The target was ParE, a plasmid stabilization system protein from Capnocytophaga. Its binding site spanned a helical face of mixed hydrophobic and charged side chains, together with neighbouring strands and loops.

Target sequence: METEYLVLWTAEAKIQYNDILLFWAENNNSPKYAISLNRQVETILDTLRYFPKIGTIYLEEKNIRRIVILRNFSMYYRIIEAEKEVQIITFVDNRSNPKKLKF

Starting sequence of the 92-residue minibinder: MSLLELFLGLRRGGSPEISAYPPDAEVARALRDASEYVEGYDEEHGDDPSPEDYREALRVIREAIRKFQAWYRENEEARRAAAREARRRRRR

In silico complex, binder last:
């Protein structure tokens, strides 16, 4: 009887994520690191469909949570309980300057 | 047809164009295709890809992804509907 959550990217988060994949593919002259990151992300998205609360609470009043991936990346997502929806709202490389993060 | 096969056909006939990639292309799938082009091009084709070919493939993929991102931004309702349909299929 458990309802599966919809997992959706905001356009901003999807753009951030794609830019990160392309950056590492170019930087390394190889797609292998970017492919490894994507596999981890896809596994996390599959998990969020059934276990949306596995991420660390980041901003409780907005129901925003954070998952760290491959030690260096953070996925921020919001849970919208009324709609049974998880929105991926931000994806960043933690080694980037954090002054540009906004929620 | 893979994105790599499409890219190779367009490159041999001229410069690759952004319209050569479907709007729903995924970056990881495109990168795997580029990896096969660079690392595993078999002898049946007679060519080994160069680092310049890899960089050109990345340029083409980057342009395709920007077109996809514009579509992605403009089609939120369609994306939501597709996600609901996929969920429905997983529960059958």
């Amino acid at each position: 009887m458990e309802t599966e959550y919809l997992v959706l990217w905001t356009a901003e988060a999807k753009i951030q994520y794609n830019d990160i994949l392309l950056f590492w593919a170019e930087n390394n002259n190889s797609p292998k690191y970017a492919i490894s990151l994507n596999r981890q992300v896809e596994t996390i998205l599959d998990t969020l469909r059934y276990f949306p609360k596995i991420g660390t609470i980041y901003l409780e009043e907005k129901n925003i949570r954070r998952i760290v991936i491959l030690r260096n990346f953070s996925m921020y997502y919001r849970i919208i309980e009324a709609e049974k929806e998880v929105q991926i709202i931000t994806f960043v490389d933690n080694r980037s300057n954090p002054k540009k993060l906004k929620f | 047809m893979s994105l790599l096969e499409l890219f190779l056909g367009l490159r041999r006939g001229g410069s690759p164009e952004i319209s050569a990639y479907p709007p729903d292309a995924e970056v990881a799938r495109a990168l795997r295709d580029a990896s096969e082009y660079v690392e595993g091009y078999d002898e049946e084709h007679g060519d080994d890809p160069s680092p310049e070919d890899y960089r050109e493939a990345l340029r083409v993929i980057r342009e395709a992804i920007r077109k996809f991102q514009a579509w992605y931004r403009e089609n939120e309702e369609a994306r939501r509907a597709a996600a609901r349909e996929a969920r429905r299929r997983r529960r059958r």

All structures and effects on binding were computed, not measured. Each mutant was built from and compared with the parent sequence, meaning the best design at that point. Edits always refer to binder residues.

## Mutant 1: Glu39Leu

Glu39, in binder helix 3, had no stable contact with the target. Swapped into the parent sequence, Glu39Leu did not appreciably alter predicted binding. Leucine found no partner either, which probably explained why trading charge for hydrophobicity mattered little. The edit was not kept.

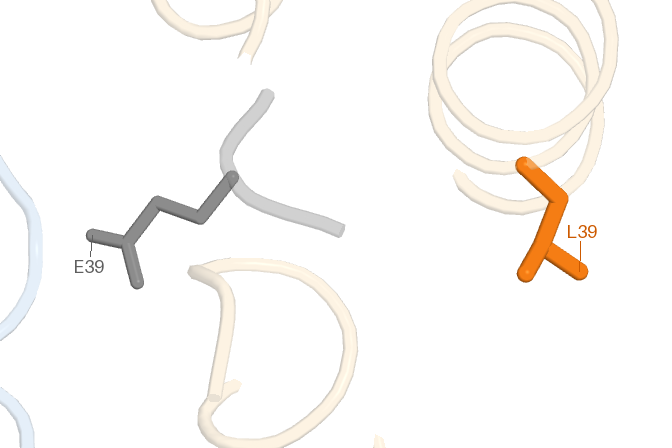
Glu39Leu, with the old binder overlaid on the new pose, the old side chain gray and the new orange; target residues, blue in close-ups, are too distant to appear. These views use one predicted model apiece and draw its polar contacts as dashes; the text counts only contacts that most of the models share.

## Mutant 2: Glu26His/Glu39Asp

In helix 3, binder Glu26 formed a salt bridge with target Lys14, while Glu39 was unengaged. Glu26His/Glu39Asp likely left complex formation unaffected, and the parent sequence stood. Neither new residue held a contact, suggesting that the salt bridge was dispensable.

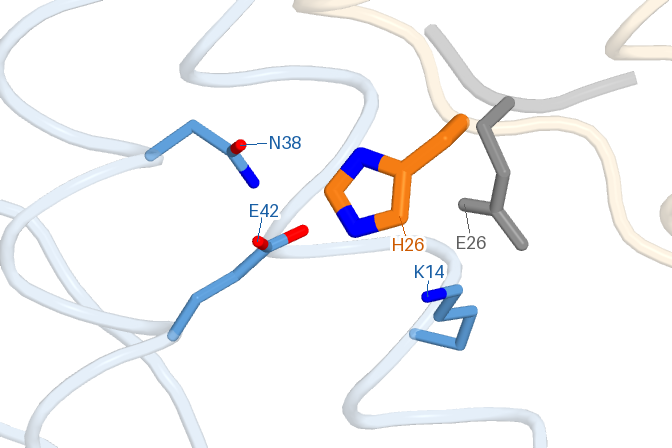
Glu26His with target Lys14, Asn38 and Glu42.

## Mutant 3: Leu58Ala/Phe68Thr

In helix 4, Leu58 rested against target Ala25 and Glu26, and Phe68 grazed target Asn18. The Leu58Ala/Phe68Thr mutant was expected to bind far less tightly than the parent sequence and was dropped. It could not be placed reliably on the target. Alanine may have been too small to replace leucine's packing, although the two edits were not separated.

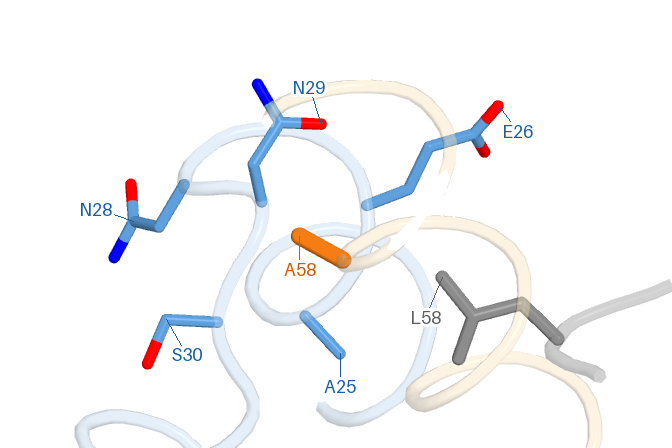
Leu58Ala overlaid on the earlier pose, with target Ala25, Glu26 and Asn29.

## Mutant 4: Arg90Asp

Arg90, near the end of helix 4, formed a salt bridge with target Glu4 and lay against the like-charged target Arg49. Arg90Asp was predicted to reduce affinity relative to the parent sequence and was rejected. Aspartate made no lasting contact, and binder Arg87 lost its packing against Glu4. Losing a long, positive partner for that glutamate plausibly outweighed contacts gained elsewhere.

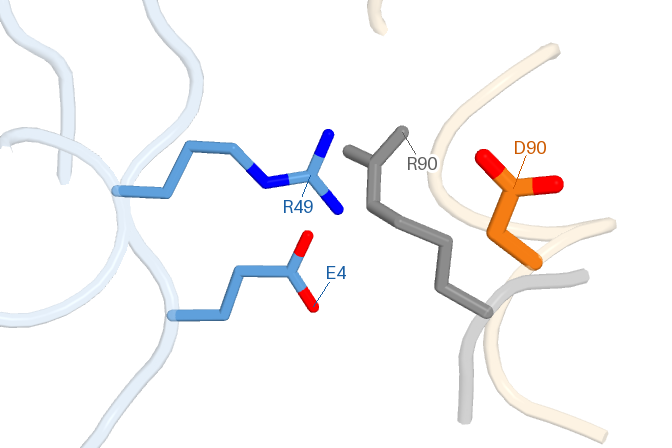
Arg90Asp with target Glu4 and Arg49.

## Mutant 5: Arg87Leu

Arg87, in helix 4, touched target Glu4 and Leu6 and hydrogen-bonded to the Glu4 backbone. When Arg87Leu was introduced, the modelled complex was about as tight as before, so the parent sequence stayed. Leucine retained the packing without the hydrogen bond, while binder Arg84 gained polar contacts with target Glu83 and Glu85. Arginine's hydrocarbon stem may have mattered more here than its charge.

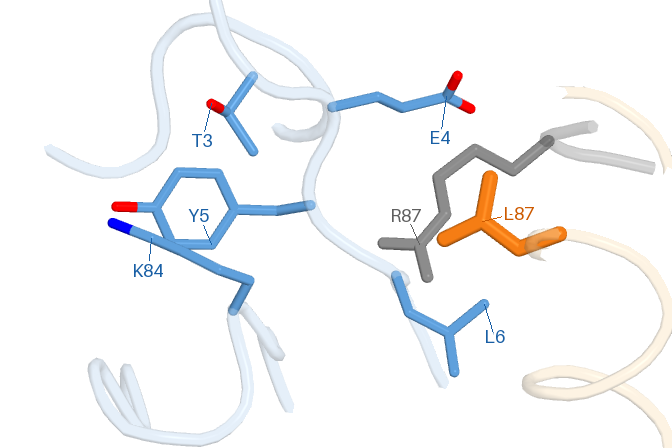
Arg87Leu with target Glu4, Leu6 and Lys84.

## Mutant 6: Glu39Phe

Glu39Phe put an aromatic ring at the unengaged position in helix 3. Predicted binding moved in neither direction, and the edit was set aside. The ring reached target Pro31, but this contact apparently added too little to matter.

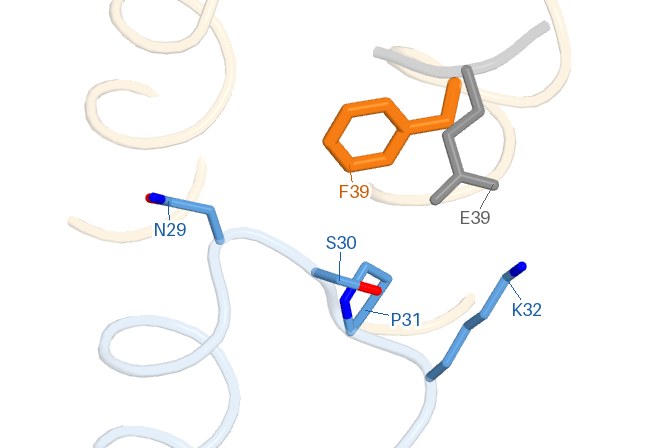
Glu39Phe with target Asn29, Ser30, Pro31 and Lys32.

## Mutant 7: Arg55Lys/Arg90Gln

In helix 4, Arg55 brushed target Asn29, and Arg90 paired with target Glu4. Placed in the parent sequence, Arg55Lys/Arg90Gln impaired predicted binding and was discarded. Neither replacement engaged the target, and binder Arg87 again lost its packing against Glu4. The resemblance to Arg90Asp pointed to the missing salt bridge, without excluding a cost from Arg55Lys.

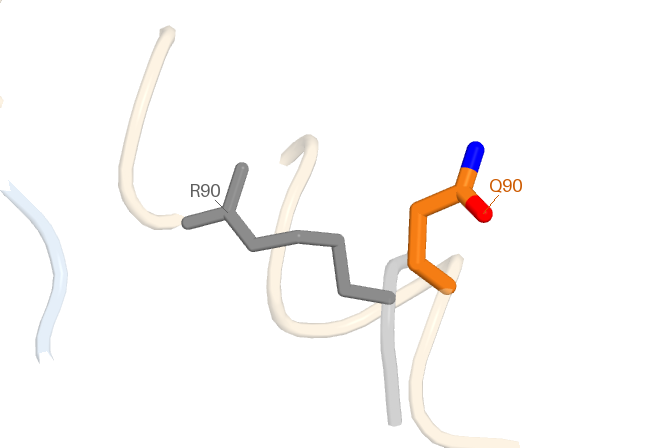
Arg90Gln, with the old binder overlaid on the new pose and no target residue near enough to draw.

## Mutant 8: Arg62Val/Arg91Lys

Arg62, in helix 4, lay across target Leu22 and formed a salt bridge with target Glu26. Farther along, Arg91 hydrogen-bonded to the backbone of target Glu2. Arg62Val/Arg91Lys likely disfavored complex formation strongly and was not kept. No dependable binding pose emerged. Valine lacks arginine's reach and charge, a plausible cause, though the lysine edit may have contributed.

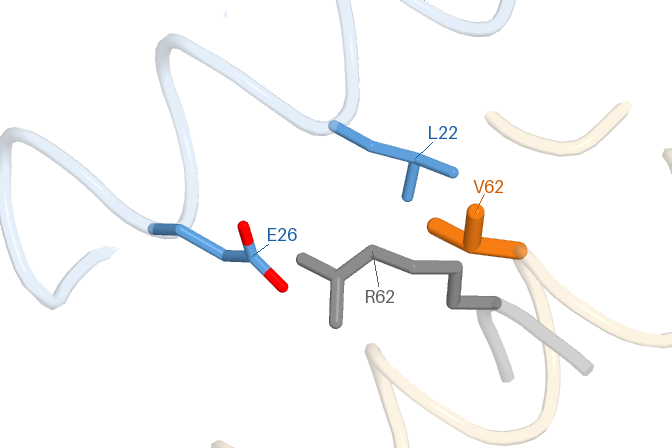
Arg62Val with target Leu22 and Glu26.

## Mutant 9: Arg87Gln

This edit revisited Arg87, which contacted target Glu4 and Leu6. The Arg87Gln mutant was expected to bind about as well as the parent sequence, which was retained. Glutamine preserved both the packing and the hydrogen bond to the Glu4 backbone. As with leucine, positive charge seemed unnecessary here.

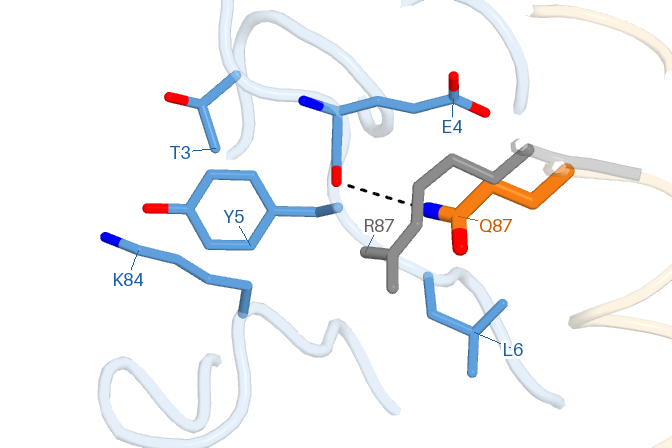
Arg87Gln with target Glu4, Leu6 and Lys84.

## Mutant 10: Glu26Trp/Tyr72Phe

Binder Glu26 paired with target Lys14, while Tyr72, in helix 4, nestled against target Trp9, Ala11 and Lys14. Compared with the parent sequence, Glu26Trp/Tyr72Phe was predicted to reduce affinity and was dropped. Its placement was too uncertain to assign contacts. Either tryptophan's bulk or the loss of the tyrosine hydroxyl could have been responsible.

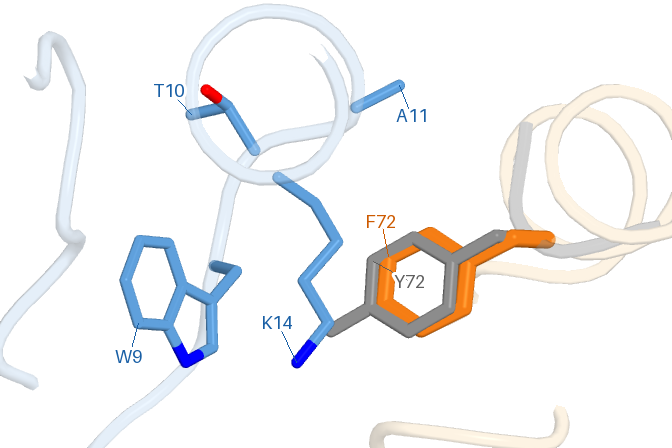
Tyr72Phe with target Trp9, Ala11 and Lys14.

## Mutant 11: Glu26Asp/Tyr72Trp

The same two neighbours of target Lys14 became a shorter acid and a larger aromatic residue. With Glu26Asp/Tyr72Trp introduced, the computed complex was weaker, and the parent sequence stood. Again the pose was unreliable. Because binder position 26 had tolerated histidine, suspicion fell on replacing Tyr72, but neither pair isolated that change.

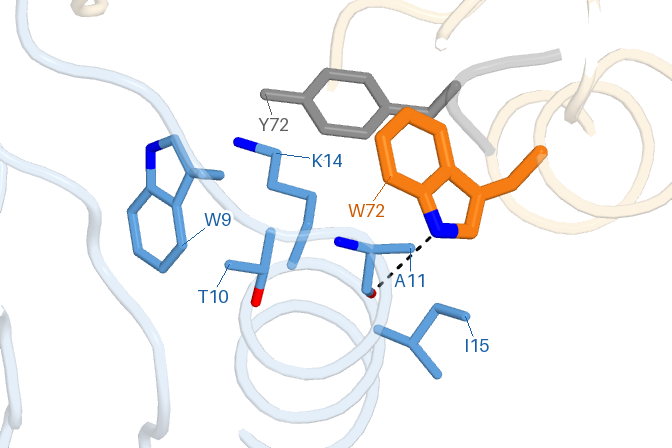
Tyr72Trp with target Trp9, Ala11, Lys14 and Ile15.

## Mutant 12: Glu26Asn

Here the binder's Glu26, the salt-bridge partner of target Lys14, was changed alone. Glu26Asn likely left complex formation unaffected and was not adopted. Asparagine only skimmed target Asn38 and Glu42. The lost bridge was probably worth little, as is common for ion pairs that compete with water.

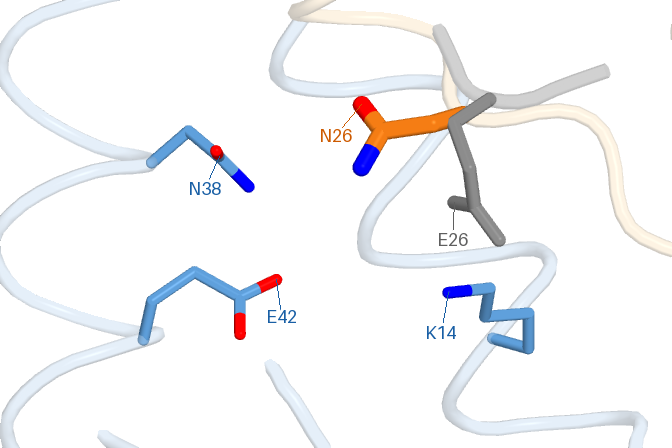
Glu26Asn with target Lys14, Asn38 and Glu42.

## Mutant 13: Asp24Pro

Asp24 sat in a binder loop without a persistent target contact. The Asp24Pro mutant was expected to bind more tightly and became the parent sequence.

Proline made no steady contact either, but the interface shifted. The backbones of binder Phe7 and Leu8 gained hydrogen bonds to target Asn18 and Lys14, respectively, and Phe7 met target Ala25. Helix 4 gave up contacts with target Trp9 and Glu85. Proline restricts backbone motion, so it may have helped position the binder's N-terminal segment from a distance.

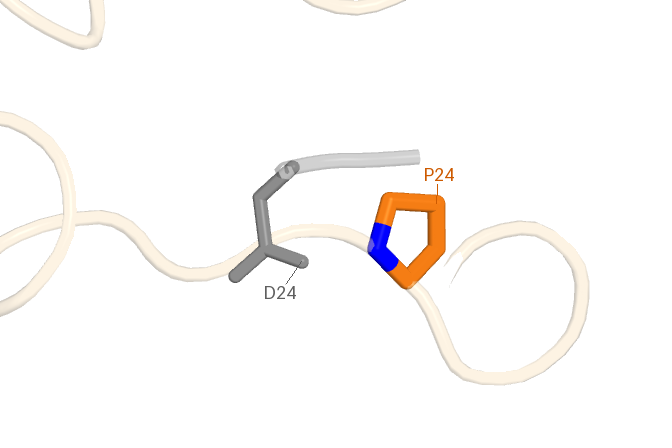
Asp24Pro, with the old binder overlaid on the new pose and no target residue near enough to draw.

## Mutant 14: Glu17Ile

Glu17, in helix 2, lightly touched the target strand at Val7, Leu8 and Trp9. Swapped into the new parent sequence, Glu17Ile impaired predicted binding and was rejected. Isoleucine did not hold the strand. Binder Phe7 and Ile65 lost packing against target Ala25 and Leu22, although binder Leu6 reached target Leu21. The branched side chain may have disturbed how the helices sat.

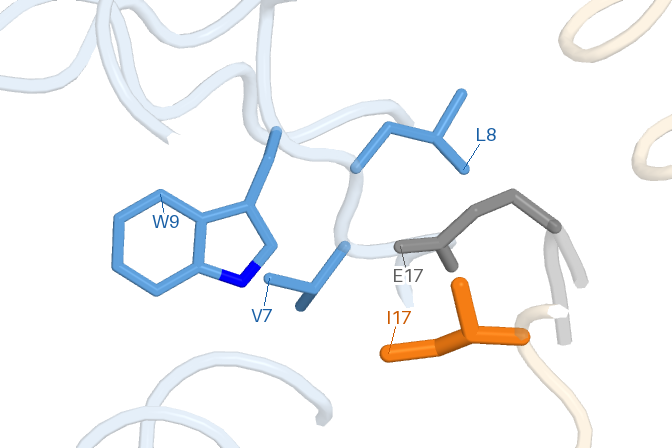
Glu17Ile with target Val7, Leu8 and Trp9.

## Mutant 15: Leu10Met/Phe68Ser

Leu10, in helix 1, made only glancing contact with target Asn38 and Glu42, as did Phe68, in helix 4, with target Asn18. Leu10Met/Phe68Ser likely favored complex formation by a large margin, and both edits were carried forward.

Met10 settled against target Asn18, Leu21 and Leu22, and its backbone hydrogen-bonded to target Lys14. Ser68 had no stable partner. Binder Met1 and Glu5 gained packing against target Ile35, while binder Phe7 lost its contacts with Asn18 and Leu21. Flexible methionine plausibly suited this largely hydrophobic patch, and the smaller serine may have made room, but neither edit was tested alone.

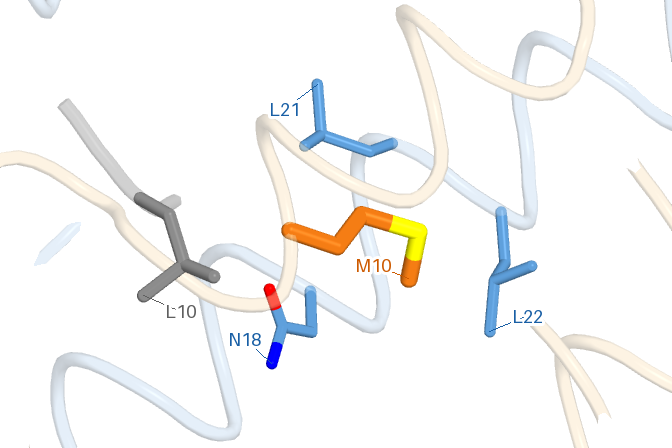
Leu10Met, with the old binder overlaid on the new pose, beside target Asn18, Leu21 and Leu22.

## Mutant 16: Gly14Arg

Gly14, in the loop after helix 1, hydrogen-bonded through its backbone to target Glu42. The Gly14Arg mutant was expected to bind far less tightly than the parent sequence and was discarded. No trustworthy pose was found. Although arginine can pair with glutamate, this loop probably needed glycine's small size or backbone freedom.

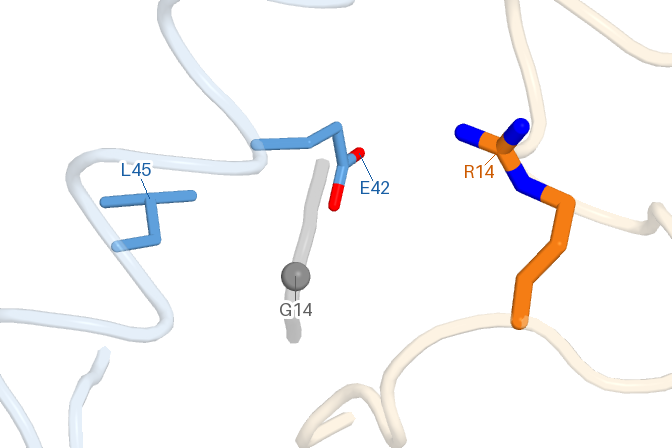
Gly14Arg overlaid on the earlier pose, with target Glu42 and Leu45.

## Mutant 17: Lys67Val/Gln69Asn

In helix 4, Lys67 had no regular target partner, and Gln69 leaned on target Ile15. Lys67Val/Gln69Asn was predicted to reduce affinity sharply, leaving the parent sequence in place. Asn69 kept the Ile15 contact and added a hydrogen bond to target Asn18, so local contacts did not explain the decline. Elsewhere, binder Pro16 lost target Leu6 and Leu8, and binder Met1 lost target Lys32. Both new residues favor helices less than those they replaced and may have unsettled the fold.

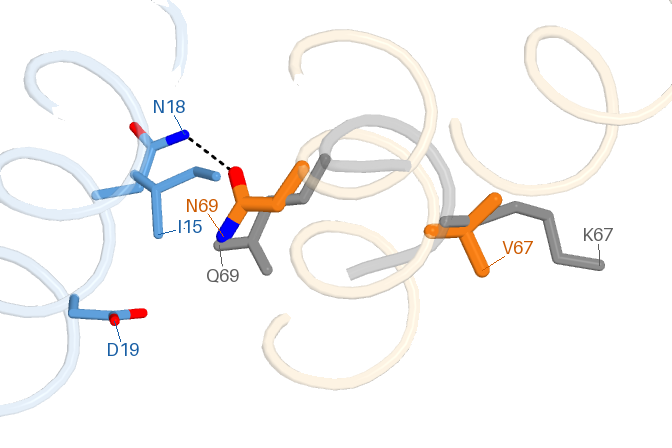
Gln69Asn and Lys67Val with target Ile15, Asn18 and Asp19.

## Mutant 18: Ser15Asp

Ser15, in the loop after helix 1, just reached target Trp9. With Ser15Asp, predicted binding moved downward, and the edit was not kept. Aspartate formed a salt bridge with target Lys14, but the backbone of binder Met10 lost its bond to that lysine, and binder Arg84 lost packing against target Glu83. The new charge may have drawn Lys14 away from a more useful interaction.

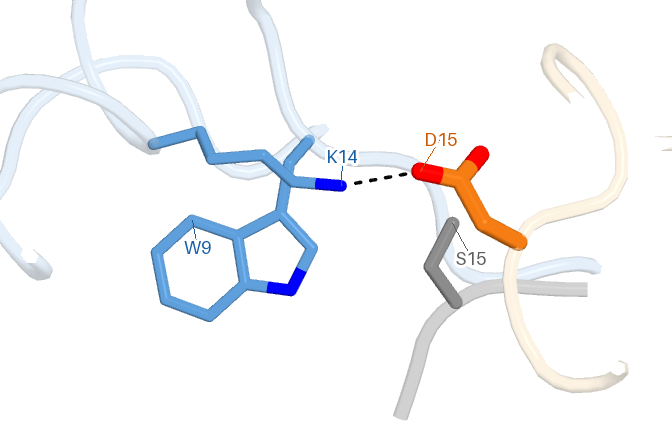
Ser15Asp with target Trp9 and Lys14.

## What the predictions favored

The best design carried Leu10Met/Asp24Pro/Phe68Ser. It was predicted to bind far better than the starting sequence, with a confidently modelled interface.

Final sequence: MSLLELFLGMRRGGSPEISAYPPPAEVARALRDASEYVEGYDEEHGDDPSPEDYREALRVIREAIRKSQAWYRENEEARRAAAREARRRRRR

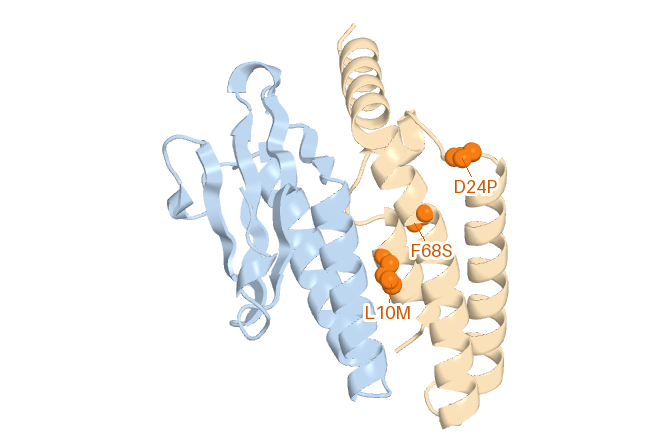
The final complex, with the target pale blue, the binder pale orange and the side chains that differ from the start as orange spheres.

The predictions favored a binder that covered the target's helical face with both helix 1 and helix 4. In helix 1, this meant hydrophobic side chains: Leu6 against target Leu21, Pro31, Ala34 and Ile35, and Met10 against target Asn18, Leu21 and Leu22. The methionine came paired with a small serine at binder position 68. In the binder's loops, proline was preferred at 24 and glycine at 14.

Along helix 4, the results supported keeping hydrophobic Leu58, long and positive Arg62 opposite target Glu26, Gln69 beside target Ile15, and aromatic Tyr72 beside target Ala11 and Lys14, although all of that evidence came from paired edits. Arg90 was preferred in the starting design but was not among the final contacts. Binder positions 26, 39 and 87 each tolerated several kinds of side chain.

The predictions argued against shortening the central contact residues of helix 4, adding bulk at binder position 14, or placing aspartate at 15 or isoleucine at 17. An added salt bridge or hydrogen bond did not by itself improve predicted binding, and was best judged alongside what the rest of the interface lost.